Designing a minibinder against a YwqK family antitoxin

The target was a toxin-antitoxin system YwqK family antitoxin from Flavobacteriaceae.

Target sequence: MKLQTIIKILVLVPLFSFAQQSENYLELMNNLVPIDSSKIETSFNNGKPKYIGTTTYYEYMDKEYAFLTGKHIRYYKNGSRTEGVYNSWGTVLTNKYFDKNGTLISDSKTITLDTSAKNLQEFEDSDKHITFVIKSNDYKYSSDLNKWYLYLESEHTNGKKSGTWNYYLPNGELKKEKKQ

Starting binder: RLRDIVRELIDMLLDPVEDLGFPVRLSAVFFVMDKGGGVRVNLSSDDKERAEEIVQKIERAARERRE

Every structure and effect described here was computed, and none has been confirmed by experiment.

1. We began with R7K/D46Y in the binder. R7, in helix 1, lay against target I40 and T42 and hydrogen-bonded to the E41 backbone, while loop residue D46 grazed target H156 and G159. In the prediction, R7K/D46Y appeared to compromise binding. Lysine kept the arginine's contacts and tyrosine settled against H156, so neither explained the loss, although binder R1 gave up its salt bridges. The starting design remained the parent sequence, the best so far and the basis for the next mutant.

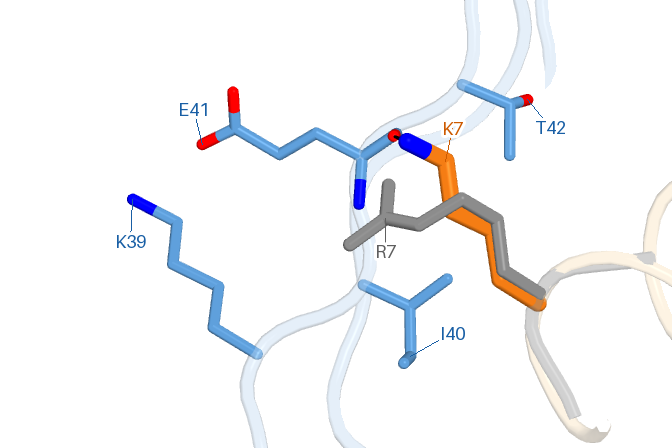
R7K beside target I40, E41 and T42, with the old side chain gray, the new one orange and target residues blue. The close-ups each come from a single predicted structure, whose polar contacts are dashed; some don't hold up in repeat predictions, and the text doesn't count them.

2. Next came R25W/F31R. Loop residue R25 hydrogen-bonded to target S106 and formed a salt bridge with D138, and F31, in strand 1, paired its backbone with target A66. Under R25W/F31R, predicted affinity dropped sharply. Tryptophan only brushed target N95, and the new arginine met F67 without the backbone bond. Losing both a charge pair and strand pairing probably made the difference.

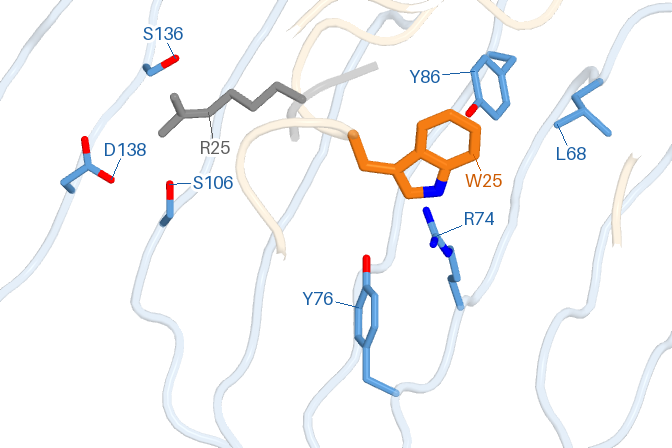
R25W with target Y76, Y86, S106 and D138.

3. In L2E/D15E, the original L2 of helix 1 rested on target E64, Y65 and A66, with a backbone bond to E64, and loop residue D15 paired with target K50. The substitutions greatly reduced modelled affinity. E2 scarcely reached E64, and E15 found no lasting partner. An acid likely made a poor replacement for leucine beside a target glutamate, though the missing K50 salt bridge could also have mattered.

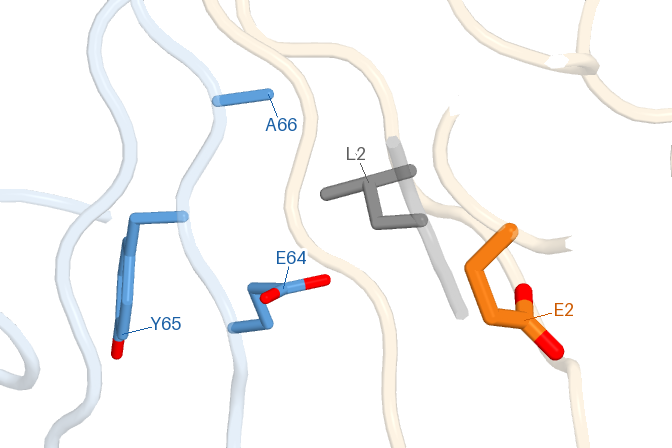
L2E with target E64, Y65 and A66.

4. S27V/D34T changed strand 1, where S27 paired with the target V92 backbone and touched F132, and D34 skimmed target D62 and K63. With these edits, the binder was predicted to hold the target less firmly. Both new residues kept the same partners, so the contacts offered no explanation.

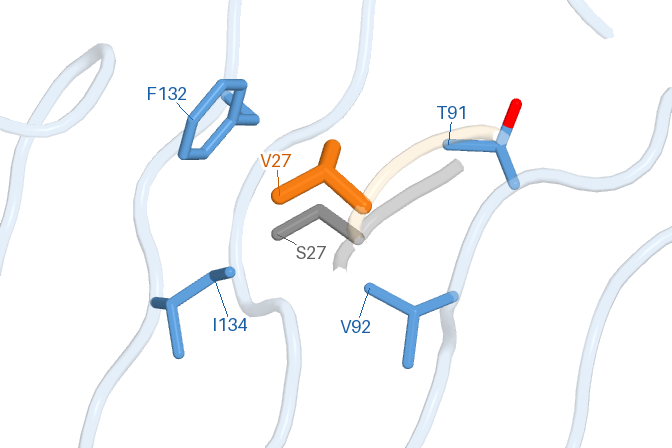
S27V with target T91, V92, F132 and I134.

5. Then we had L13W/M33H. L13, in helix 1, just reached target L68, and M33, in strand 1, shared a backbone hydrogen bond with target E64. The binder's computed hold loosened dramatically. Tryptophan pressed against target L68 and R74, histidine lay on K63 and Y65 without the E64 bond, and the pose shifted. Added bulk may have pushed the binder out of its strand pairing.

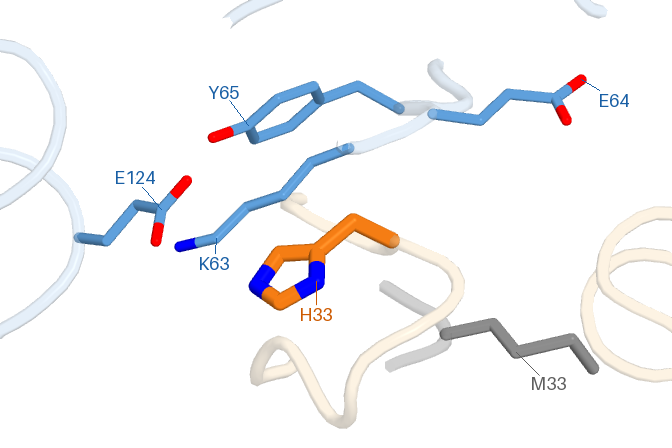
M33H with target K63, E64, Y65 and E124.

6. D34G/K35I altered the end of strand 1 and the following loop. D34 lightly touched target D62 and K63, and K35 grazed D62. This mutant was expected to weaken the complex severely. It could not be placed on the target with confidence, leaving no new contacts to interpret. Perhaps these residues helped shape the binder's own turn.

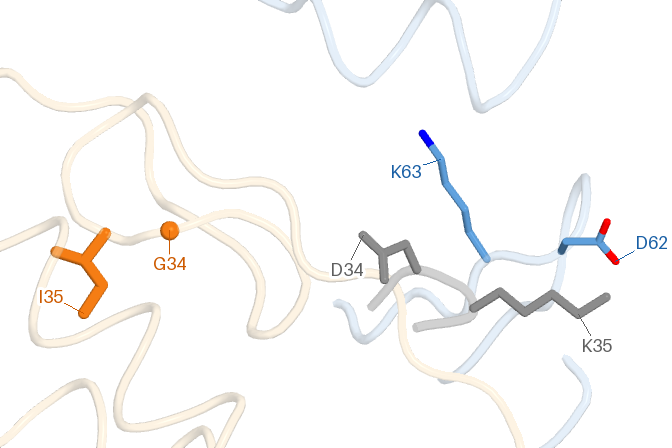
D34G/K35I laid onto the earlier design's pose, near target D62 and K63.

7. Consider P23R/M33V. Loop residue P23 sat against target Y97, and M33 supplied the strand's bond to target E64. In the model, the pair appeared to compromise binding. Yet arginine kept Y97 and added a salt bridge to target D138, and valine preserved the backbone bond. Giving up proline's rigidity may have cost more than the new charge pair returned.

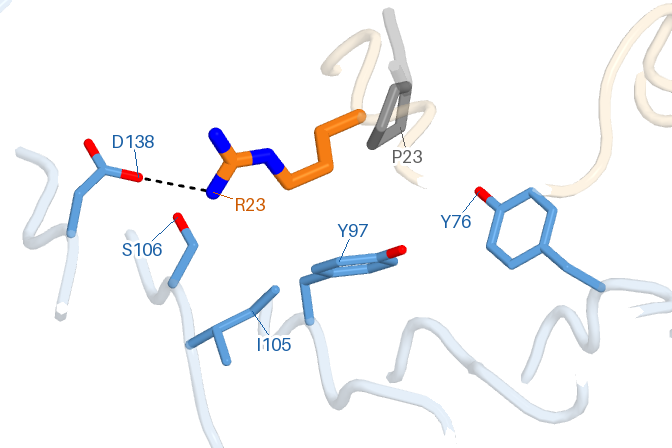
P23R with target Y76, Y97 and D138.

8. D11A/M33R returned to that strand position and also changed helix 1, where D11 hydrogen-bonded to target T42 and formed a salt bridge with K50. Predicted affinity moved downward. Arginine retained the bond to target E64, but alanine made no steady contact. The missing polar interactions were a plausible cause, although the edits were not separated. The starting design was still the parent sequence.

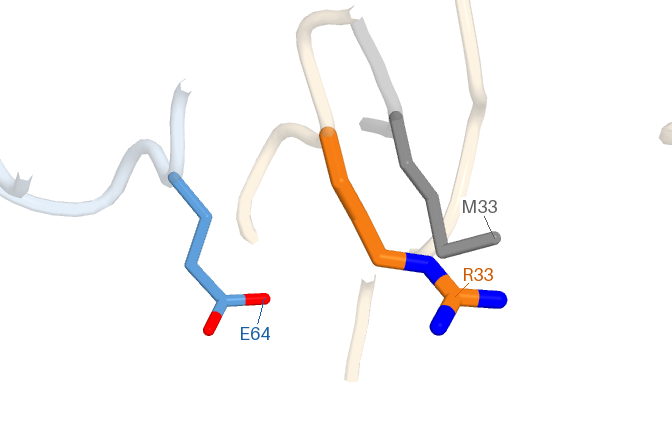
M33R beside target E64.

9. Now take E18D/A28G. Loop residue E18 leaned on target Y76 and K77 and hydrogen-bonded to the K77 backbone, while A28, in strand 1, only skirted target G90 and T91. The substitutions enhanced predicted affinity. The shorter aspartate largely withdrew from its partners and glycine added nothing, so the contacts did not account for the gain. This mutant became the parent sequence.

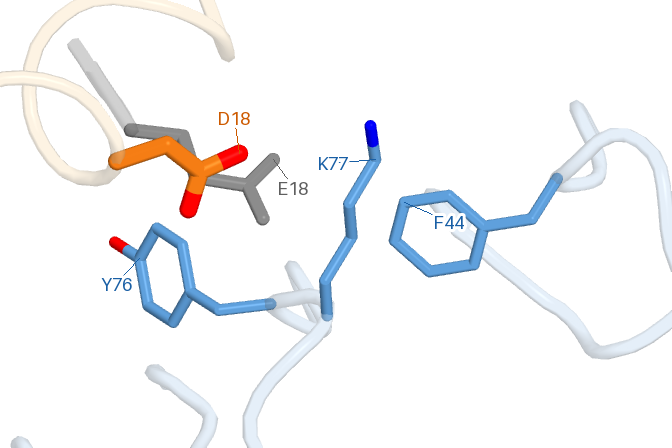
E18D with target F44, Y76 and K77.

10. S27M/S44R replaced serines in strands 1 and 2. Both touched target F132, and S27 also paired with the V92 backbone. With S27M/S44R, the modelled binder held the target more firmly. Methionine kept that pairing and spread over target V92, F132 and I134. Arginine lay along target S126, I130 and F132 and hydrogen-bonded to T91. Long, flexible side chains probably covered this largely hydrophobic patch better than serines could. Both edits joined the parent sequence.

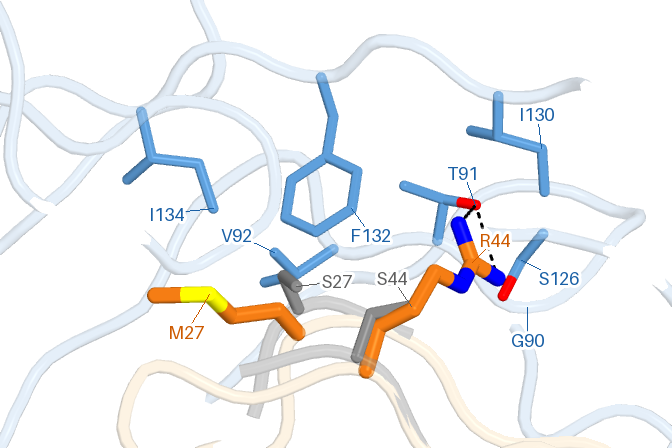
S27M/S44R with target T91, V92, S126, I130, F132 and I134.

11. Next was R1E/I10L. The terminal R1 now only brushed target E64, and I10, in helix 1, nestled among target I40, Y51 and L68. The predicted hold was essentially unchanged. Glutamate stayed peripheral, and leucine kept the same neighbors while adding target T42. The site apparently accepted either aliphatic shape. Neither edit was carried forward.

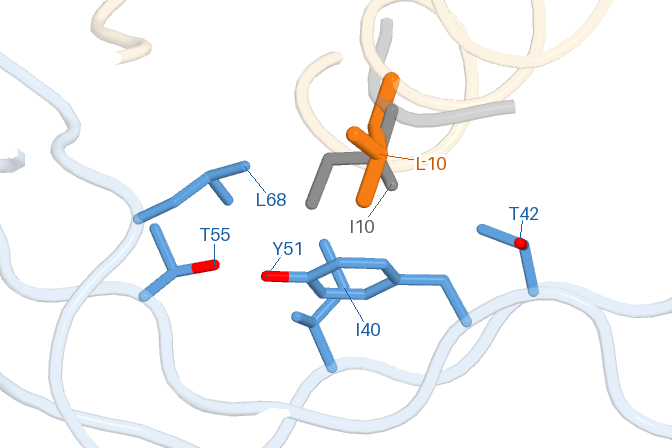
I10L with target I40, T42, Y51 and L68.

12. In V17F/V29L, loop residue V17 had no regular partner, while V29, in strand 1, paired with the backbone at target L68 and G90 and touched the L68 side chain. These edits were expected to leave the complex about as strong. Phenylalanine reached target R74 without evident benefit, and leucine reproduced valine's contacts, which probably explained its tolerance. The parent sequence stayed.

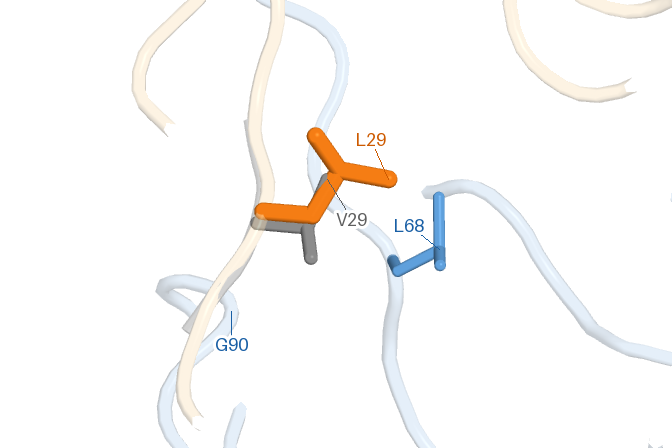
V29L with target L68 and G90.

13. V29L/D46Y combined that strand edit with a change to D46, the loop residue at the fringe of target H156 and G159. By prediction, the combination appeared to compromise binding. Leucine again preserved the strand's contacts, and tyrosine rested on both H156 and G159. Since V29L had been tolerated in mutant 12 and D46Y also featured in mutant 1, suspicion fell on tyrosine, though its contacts did not show why.

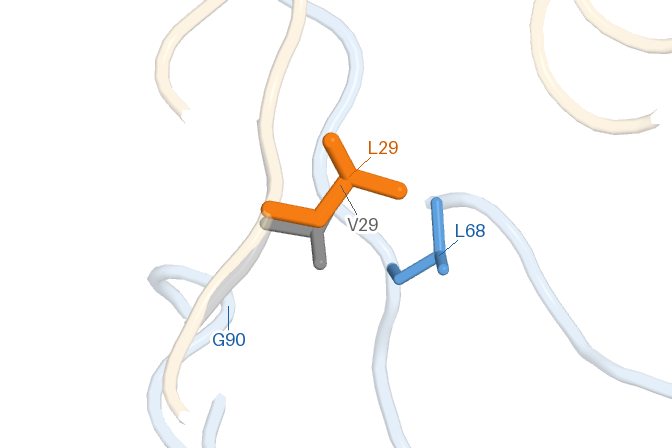
V29L beside target L68 and G90.

14. V6S/L13T changed helix 1, where V6 lay on target I40 and T55 and L13 grazed target L68. Under these edits, computed affinity fell. Serine turned to target Y57 and hydrogen-bonded to it, while threonine lost touch with the target. A hydrogen bond likely could not repay the hydrophobic packing surrendered.

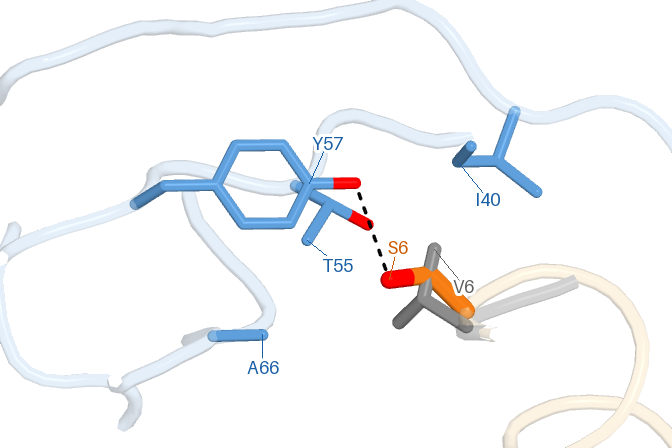
V6S with target I40, T55 and Y57.

15. Then came R1D/R44F. R1 was marginally near target E64, and R44, in strand 2, bonded to target T91 while covering S126, I130 and F132. The substitutions reduced predicted affinity. Aspartate put a like charge near E64, and phenylalanine retained only I130 and F132. Because an acid at position 1 had been tolerated in mutant 11, losing arginine's reach and hydrogen bond seemed the likelier cause.

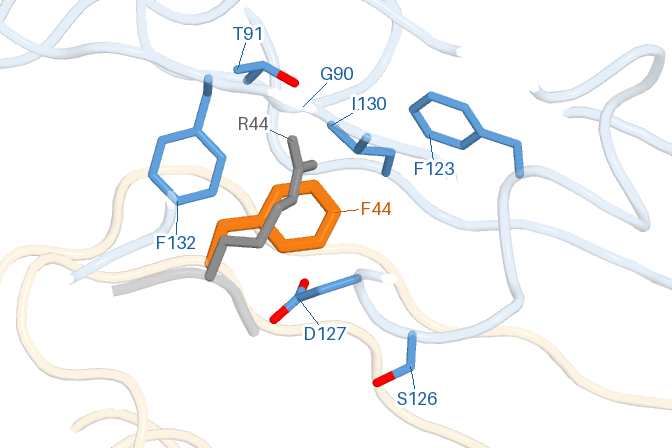
R44F with target T91, S126, I130 and F132.

16. In L2R/F30I, the original L2 covered target E64 through A66, and F30, in strand 1, sat among target Y65, F67, F123 and E124. The binder was predicted to hold the target less firmly. Arginine gained a salt bridge to E64 but lost the backbone bond and broader packing, and isoleucine kept only F67 and F123. Both sites seemed to prefer their original hydrophobic shapes.

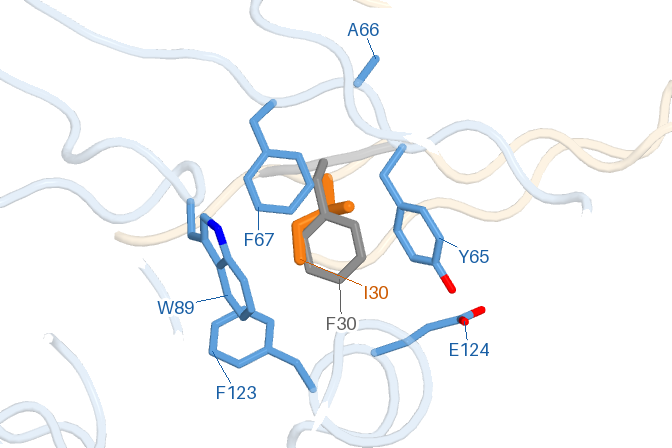
F30I with target Y65, F67, F123 and E124.

17. R3W/N42K involved helix 1 and strand 2. R3 formed a salt bridge with target D36 and lay on Y57, while N42 hydrogen-bonded to target S126 and the E124 backbone. The modelled hold loosened. Tryptophan kept Y57 but could not pair with D36, and lysine hardly met E124. The lost polar interactions were probably responsible.

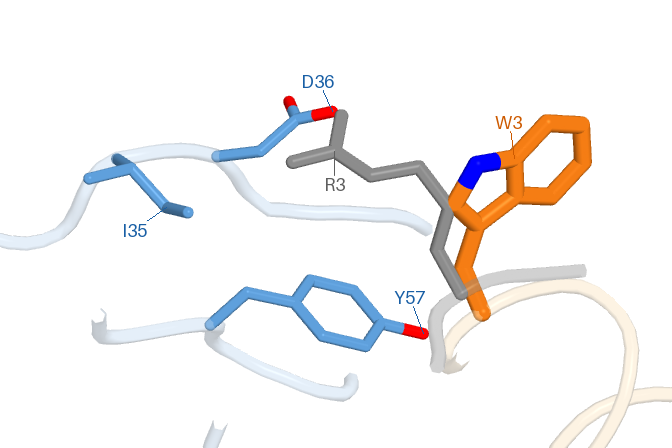
R3W with target I35, D36 and Y57.

18. I10Y/V29H changed the helix and strand residues that shared target L68. I10 also touched target I40 and Y51, and V29 paired with the L68 and G90 backbone. The edits were expected to weaken the complex substantially. Tyrosine left Y51 and hydrogen-bonded to the L68 backbone, while histidine touched target L68 and Y86 but paired only with G90. Larger polar rings likely crowded a site that had tolerated leucines.

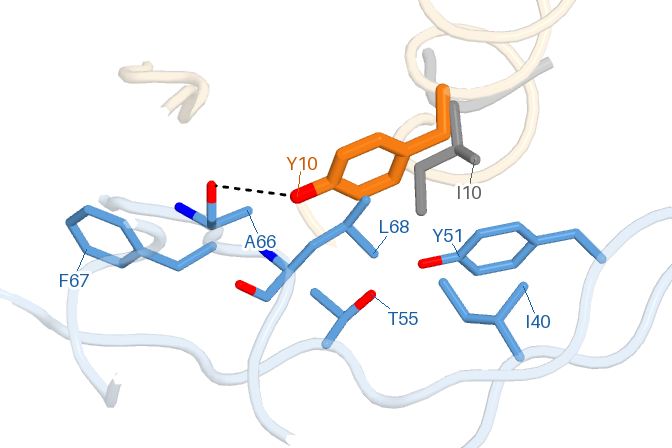
I10Y with target I40, Y51 and L68.

The best design overall was mutant 10, which carried E18D/S27M/A28G/S44R. It was predicted to bind better than the start, with a confidently modelled interface.

Final binder: RLRDIVRELIDMLLDPVDDLGFPVRLMGVFFVMDKGGGVRVNLRSDDKERAEEIVQKIERAARERRE

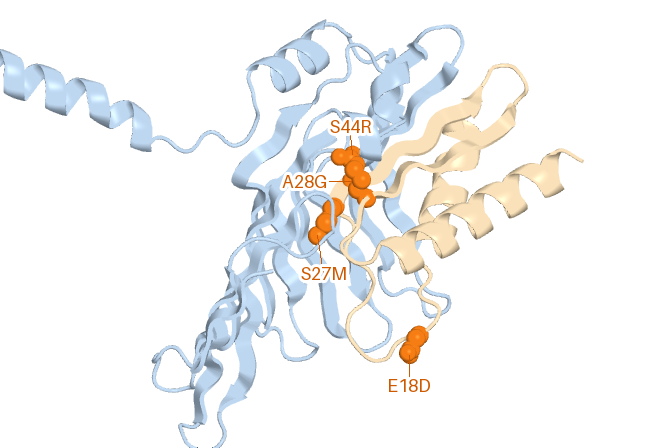
The final complex, with the target pale blue, the binder pale orange and side chains that differ from the start as orange spheres.

So what did this target want? The predictions favored a binder strand whose residues 27, 29, 31 and 33 paired with the backbone at target V92, G90, L68, A66 and E64. They favored aliphatic side chains at binder positions 2, 6, 10 and 29, and phenylalanine at 30, beside target F67 and F123. Around target F132, they preferred the combination of methionine at 27 and arginine at 44.

The favored polar contacts joined binder R3 to target D36, binder D11 to target K50, binder R25 to target D138, and binder N42 to target E124 and S126. Because edits came in pairs, these individual preferences remained inferences. The predictions argued against charge at binder position 2, bulky rings crowding target L68, tyrosine at binder position 46, disturbing the turn at 34 and 35, and trading backbone pairing for extra side-chain contact.